# Mutational analysis of a minibinder against Immunity protein 22

The target was Immunity protein 22 from Lachnospiraceae.

Target sequence: MADKNGTRISYVEEDYLSLWLCKTESEEVLYQYVEKDYKVDDCEEIKFQLGRDFNIYWYDEDFFEASFSDSLKGWDLLEGHSYIENLLPILKEKYQDVINDTYNGVIIFYNFKYDGNVMEIKNDKYGYFRFIGSFEYQY

Starting binder sequence: GYRWVHVRIILFVVRRGIERRIYLLQLLYVPTGGMSLHDAAVERARRNLARKEYDRIRVEVVN

Folding the sequences together gives this model.
């Protein structure tokens, strides 16, 4: 939701990352959920489906990662993502009840601190998406 | 000349014997002519990602 004074809400925050876990039918469906549609000319419109669902207007593509796996489960889904090794112990300690074997995808926005009200989305076309949290990270 | 291209980038990263496919997006400004658009995009992506650790890279031009 845009700021009620007409200013778009910005979640840009240096040294934070925002983490989603998801279940999608395929790797391509996950990519379609996060990819920006650059044919959208209206600068007021949200250009990607995750943004439409979570009311996010913009993210920096240079500070974005995602992954999909049919075989990895639980915390193993996070392996290989930038700066995550230092966070894994903290995530496991504080969020052990959140992670489960049903997820197959990971979405991370770096230098980004989401604090909106939408925590999860069940999207008939794309799948299930859950915002896990925003975390300070070190690089 | 040059043109803007949107690319999907897959970084293949091996950690503890597990290969991960890390998906990135980039908007690249690449030369036209002289080499294929794909080769130009790969060269530019490798330069932009020179400090990121990975074992293998795949670049796909989306346009």
């Amino acid at each position: 939701m845009a700021d009620k004074n007409g200013t778009r809400i910005s979640y840009v925050e240096e040294d934070y990352l925002s983490l989603w876990l998801c279940k999608t039918e395929s790797e391509e469906v996950l990519y379609q959920y996060v990819e920006k549609d650059y044919k959208v000319d209206d600068c007021e419109e949200i250009k990607f489906q995750l943004g439409r669902d979570f009311n996010i207007y913009w993210y920096d593509e240079d500070f974005f990662e995602a992954s999909f796996s049919d075989s990895l489960k639980g915390w193993d889904l996070l392996e290989g993502h930038s700066y995550i090794e230092n966070l894994l112990p903290i995530l496991k300690e504080k969020y052990q009840d959140v992670i489960n074997d049903t997820y197959n995808g990971v979405i991370i926005f770096y230098n980004f601190k989401y604090d909106g009200n939408v925590m999860e989305i069940k999207n008939d076309k794309y799948g299930y998406f859950r915002f896990i949290g925003s975390f300070e990270y070190q690089y | 000349g040059y043109r803007w291209v949107h690319v999907r980038i897959i970084l293949f990263v091996v950690r503890r014997g597990i290969e991960r496919r890390i998906y990135l997006l980039q908007l690249l400004y690449v030369p036209t002519g002289g080499m294929s658009l794909h080769d130009a995009a790969v060269e530019r992506a490798r330069r932009n990602l020179a400090r990121k650790e990975y074992d293998r890279i795949r670049v796909e031009v989306v346009n």

All structures and binding effects described here were predicted by computation, and none was measured experimentally.

## Round 1: R20E

R20E reversed a charge on the binder's second strand, where R20 lay against target L72 and hydrogen-bonded to S67 and the backbone of L77 and E79. For this mutation, the model expected binding to fall sharply relative to the starting design, which remained the running best. The variant could not be placed reliably on the target. A negative charge was probably ill suited to a site lined by backbone carbonyls and the acidic E79.

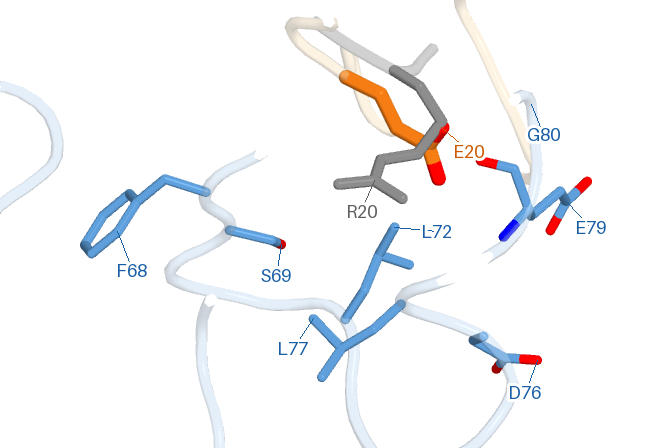
R20E near target S69, L72, L77 and E79, with the old side chain in gray, the new one in orange and target residues in blue. Here and below, any dashes link polar atoms that lie close in one sampled model; the text counts only contacts that most of the models share.

## Round 2: K52R

K52R altered a binder loop residue that formed a salt bridge with target E65 and a hydrogen bond with S82. With arginine in place, predicted binding rose, and the variant became the running best. R52 kept these interactions and added a hydrogen bond to the backbone of target G80. Its broad guanidinium group likely engaged more acceptors at once than the lysine amine could.

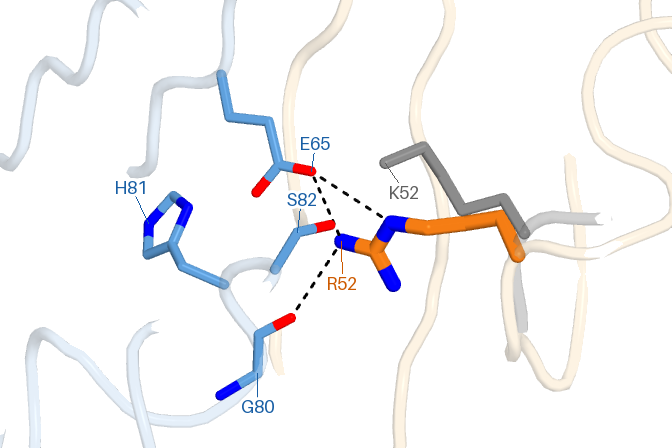
K52R with target E65, G80, H81 and S82.

## Round 3: R20L

R20L substituted a hydrophobic side chain for the binder arginine that touched target L72 and E79 and hydrogen-bonded to S67 and the backbone of L77 and E79. The predicted change in binding was a large decrease, and the mutation was dropped. No dependable bound arrangement emerged. Leucine cannot form side-chain hydrogen bonds, but without new contacts to inspect, the cause of the loss remained uncertain.

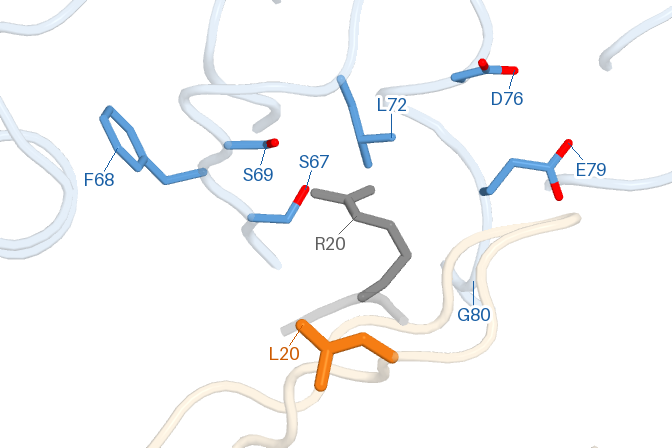
R20L, with the variant overlaid on the earlier design's pose, near target S67, L72, E79 and G80.

## Round 4: R16H

R16H changed a binder loop residue that formed a salt bridge with target E79. Modeling suggested that the binder lost affinity upon this mutation, so R16 was retained. H16 only grazed E79, probably because histidine is shorter and mostly uncharged. Other contacts also shifted: binder I10 left target Y31 and binder R52 lost its salt bridge to E65, while binder R8, Q26 and L27 gained interactions with target E28, E61 and Y38, respectively.

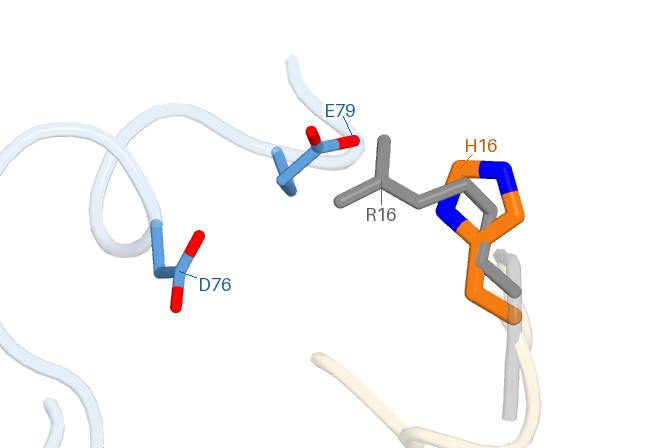
R16H beside target D76 and E79.

## Round 5: R15Q

R15Q removed a charge from the binder's first strand, where R15 made only marginal contact with target E79 and G80. The modeled interface was far worse than that of the running best, and the mutation was discarded. Q15 had no persistent target contact, and the binder adopted a different pose. The sparse contacts of R15 did not explain so large an effect, although longer-range attraction to the acidic surface may have contributed.

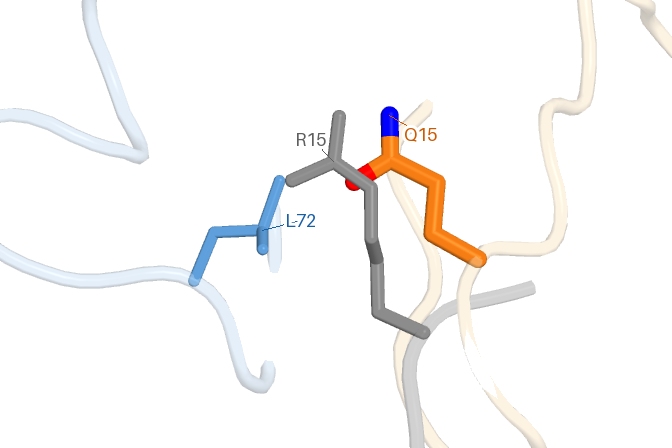
R15Q, with the old binder overlaid on the new pose, and target L72.

## Round 6: R52Y

R52Y placed an aromatic ring at the binder loop position that formed a salt bridge with target E65 and hydrogen-bonded to S82 and the G80 backbone. When tyrosine was introduced, the computed verdict was impaired binding, and R52 stayed. Y52 hydrogen-bonded to E65 but lost the links to G80 and S82. A neutral hydroxyl apparently could not replace a cation that donates hydrogen bonds in several directions.

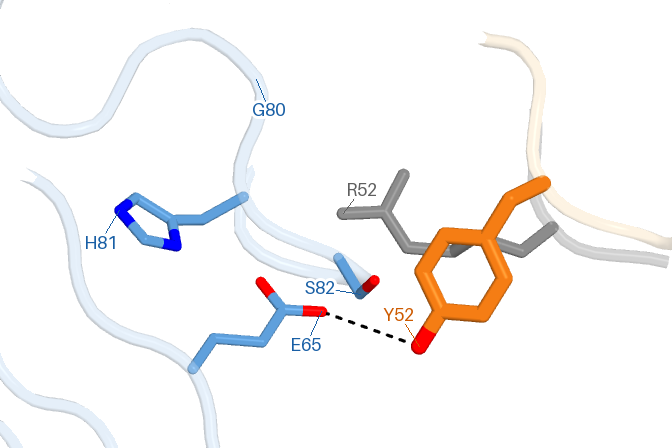
R52Y with target E65, G80, H81 and S82.

## Round 7: L24K

L24K added a positive charge on the binder's second strand, where leucine rested against target E65. The model expected binding to rise for this mutation, and it joined K52R in the running best. K24 still lay along E65, now formed a salt bridge with it, and hydrogen-bonded to the backbone of target F64. Lysine plausibly suited this polar surface because its aliphatic stem preserved packing while its amine reached nearby oxygens.

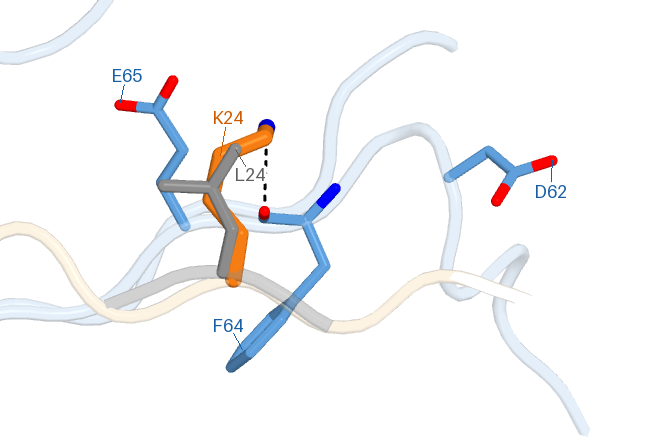
L24K near target D62, F64 and E65.

## Round 8: R20H

R20H shortened the binder side chain that contacted target L72 and hydrogen-bonded to S67 and the backbone of L77 and E79. With histidine in place, predicted binding stayed about level, and the running best kept R20. H20 packed against L72 and E79 and retained the bond to the E79 backbone, but not those to S67 or L77. The full arginine network therefore seemed dispensable, at least in a binder carrying K24 and R52.

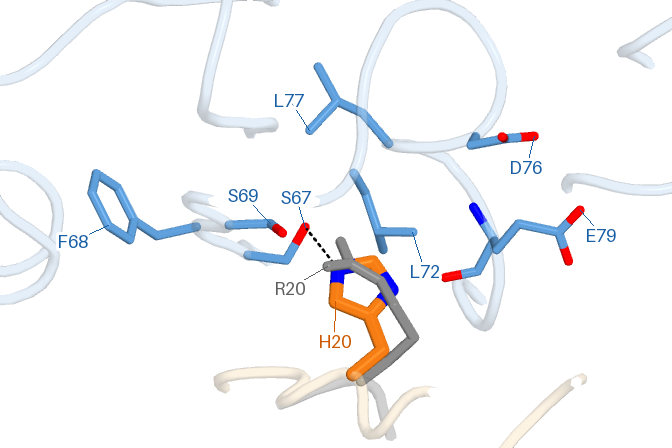
R20H among target S67, L72, L77 and E79.

## Round 9: R51F

R51F replaced a binder loop arginine that had no lasting contact with the target. The predicted change in binding was a decrease, and the mutation was not kept. F51 likewise made no stable contact, but neighboring R52 lost its bonds to target E65 and G80, and binder Y23 stopped packing against target E35. Binder L27 gained contact with target Y38, as did binder R44 and N48 with target D62. The effect was probably indirect, arising from a disturbed loop or reduced positive charge.

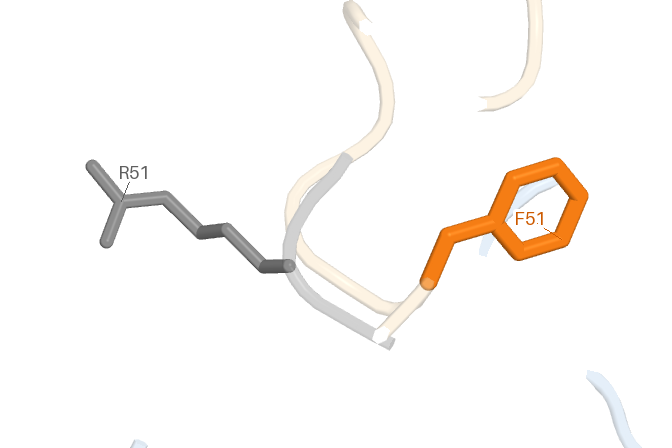
R51F, with the old binder overlaid on the new pose and no target residue near enough to be drawn.

## Round 10: L25P

L25P introduced proline into the binder's second strand, where leucine contacted target Y59, E61 and F64. Modeling suggested that the binder gained affinity, and the mutation was carried forward with L24K and K52R. P25 touched only F64, while binder Y23 exchanged packing against target E35 for V34, and binder R20 settled against target E79. Binder K24 gave up its packing and salt bridge with target E65 and gained a hydrogen bond to the D62 backbone. Proline often disrupts strands, but here its restricted backbone may have positioned its neighbors more favorably.

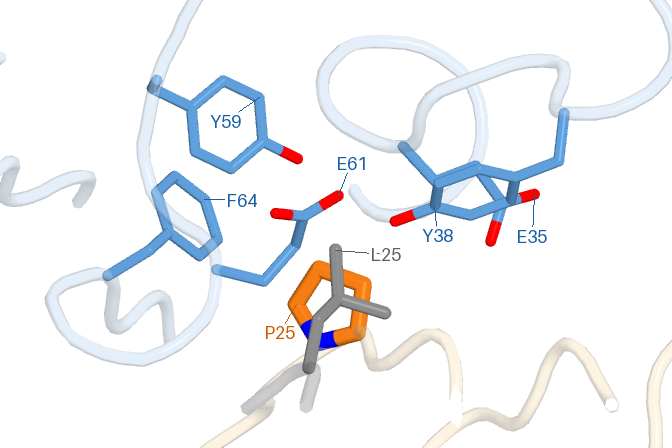
L25P with target E35, Y38, Y59, E61 and F64.

## Round 11: R20V

R20V put a small, branched side chain where binder R20 contacted target L72, E79 and G80 and hydrogen-bonded to S67 and the backbone of L77 and E79. The modeled interface was about as good as that of the running best, which was left unchanged. V20 retained only packing against E79. Valine's preference for strands may have helped, but the contacts did not explain why it was tolerated when leucine was not. R20L had also been tested before L24K and L25P were present.

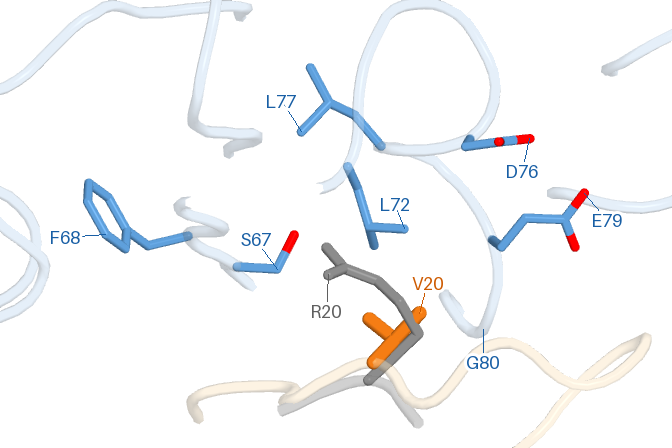
R20V near target S67, L72, L77, E79 and G80.

## Round 12: H6D

H6D placed an acid on the binder's first strand, where histidine leaned against target Y38. When aspartate was introduced, the computed verdict was essentially unchanged binding, and H6 was retained. D6 still contacted Y38, and the backbone of binder L27 gained a hydrogen bond to target E61. The contact with Y38 apparently did not require a ring.

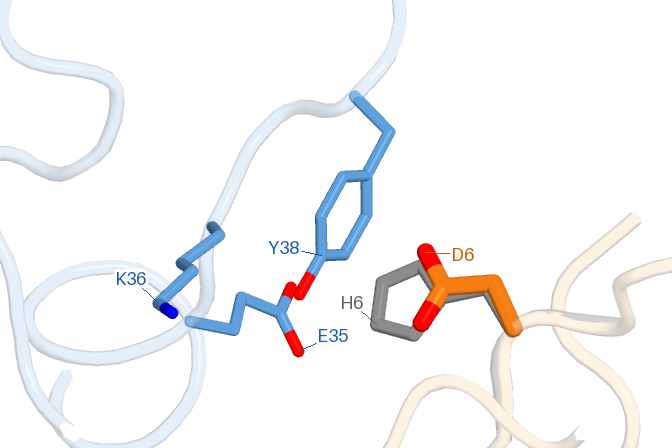
H6D beside target E35, K36 and Y38.

## Round 13: Q26E

Q26E converted an amide to an acid on the binder's second strand, where Q26 hydrogen-bonded to target D62 and the E61 backbone. For this mutation, the model expected binding to hold, and the running best stayed as it was. Binder E26 lost those hydrogen bonds, rested against E61 and sat close to the like charge of D62. The contacts did not explain the lack of a penalty, although solvent can screen such repulsion.

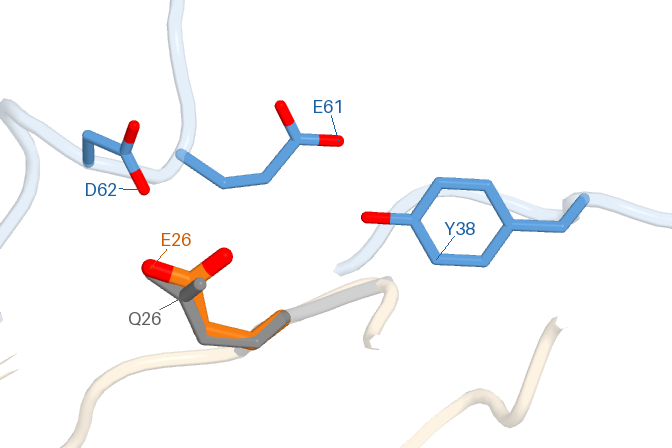
Q26E with target Y38, E61 and D62.

## Round 14: L27A

L27A truncated a leucine on the binder's second strand that touched target Y38. With alanine in place, predicted binding remained roughly level, and the mutation was not adopted. A27 lost the Y38 contact, while its backbone hydrogen-bonded to target E61. Either the leucine packing contributed little or the new bond offset its loss.

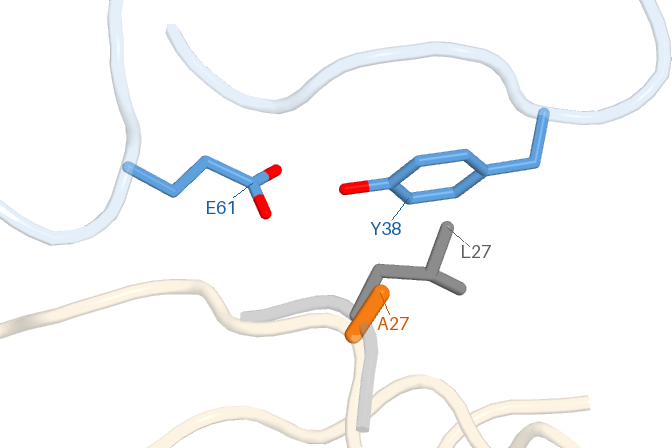
L27A near target Y38 and E61.

## Round 15: R8Y

R8Y replaced an arginine on the binder's first strand that formed salt bridges with target E28 and E35 and lay against Y31. The predicted change in binding was a decrease, so R8 was kept. Y8 packed against E35 and hydrogen-bonded to it, but no longer engaged E28 or Y31. Binder K24 regained packing against target E65. The neutral ring was probably a poor substitute for a flexible cation between the glutamates.

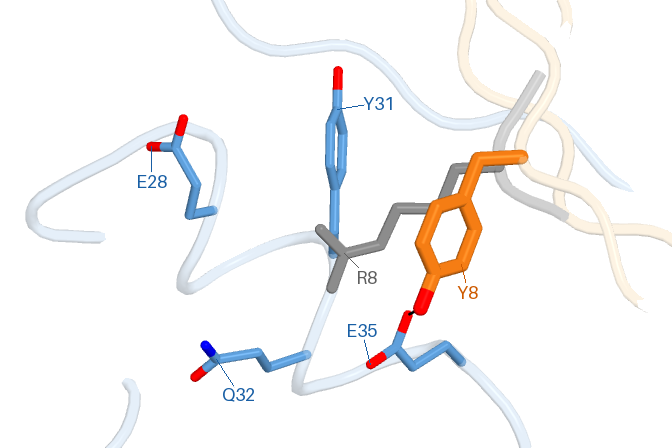
R8Y with target E28, Y31, Q32 and E35.

## Round 16: H6R

H6R put a long, cationic side chain in place of the binder histidine that contacted target Y38. When arginine was introduced, the computed verdict was no appreciable change in binding, and the running best kept H6. R6 maintained the Y38 contact and added a salt bridge with target E61 and a hydrogen bond to the K36 backbone. The cost of desolvating and ordering the side chain may have canceled these gains.

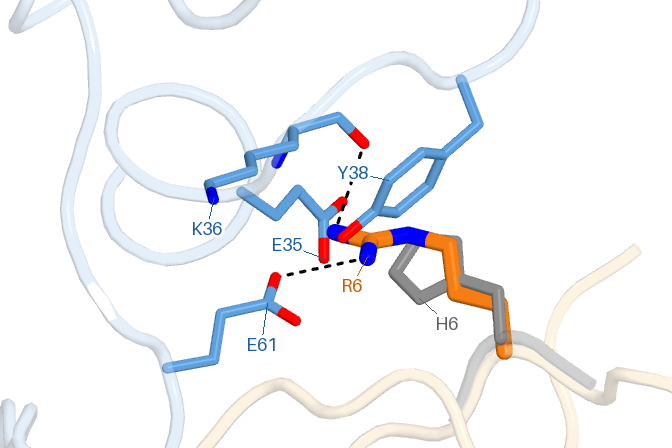
H6R among target E35, K36, Y38 and E61.

## Round 17: R16K

R16K exchanged one cation for another at the binder loop position that formed a salt bridge with target E79. The modeled interface was about equal to that of the running best, and R16 remained. K16 preserved the salt bridge and also packed against E79. Together with R16H, this suggested that charge and reach mattered more than the guanidinium group itself.

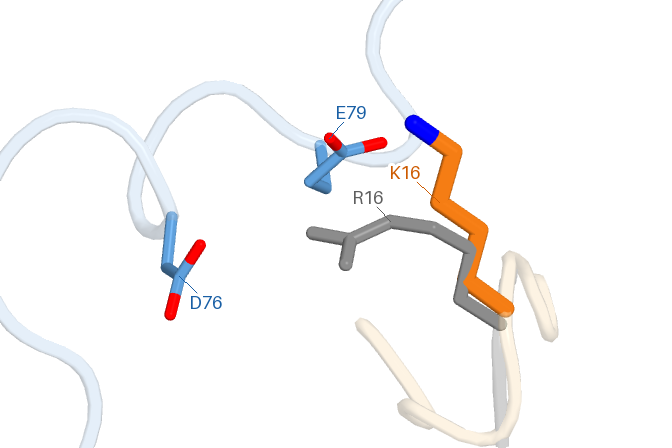
R16K beside target D76 and E79.

## Final design: L24K/L25P/K52R

The best design overall carried L24K/L25P/K52R. It was predicted to bind far better than the starting design, and its interface was modeled with confidence.

Final binder sequence: GYRWVHVRIILFVVRRGIERRIYKPQLLYVPTGGMSLHDAAVERARRNLARREYDRIRVEVVN

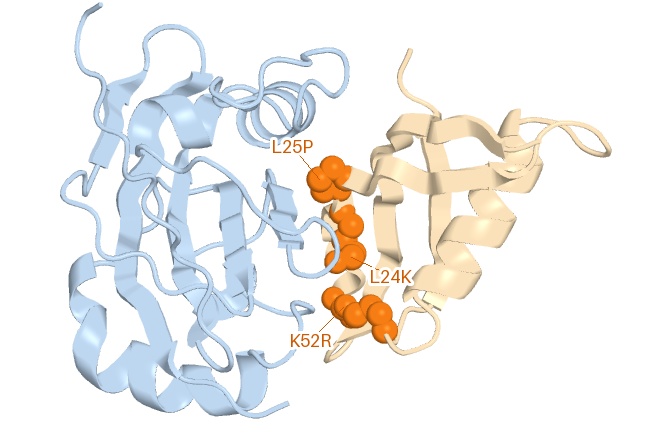
The whole final complex, with the target in pale blue, the binder in pale orange and the side chains changed by L24K/L25P/K52R as orange spheres.

## What the predictions favored

The predictions favored a binder that paired a strand with the target and offered cations to the surrounding glutamates. Binder Y23 made the backbone pairing with target A66 and packed against Y31, V34 and F64. Binder I10, I18 and I22 supplied further packing, and R21 formed a salt bridge with target E27, although none of these positions was varied.

Among the tested binder positions, the predictions favored arginine at 8 for target E28 and E35, arginine or lysine at 16 for E79, and arginine at 52 for E65, G80 and S82. Lysine at 24, which ultimately bonded to the target backbone, and proline at 25, against target F64, were each preferred to leucine. Binder positions 6, 26 and 27 tolerated the substitutions tried, and position 20 accepted histidine or valine in the later designs.

The predictions argued against tyrosine at binder positions 8 and 52, histidine at 16, and glutamate or leucine at 20, at least in the early designs. They also disfavored R15Q and R51F, so even binder arginines with little or no direct target contact appeared worth preserving.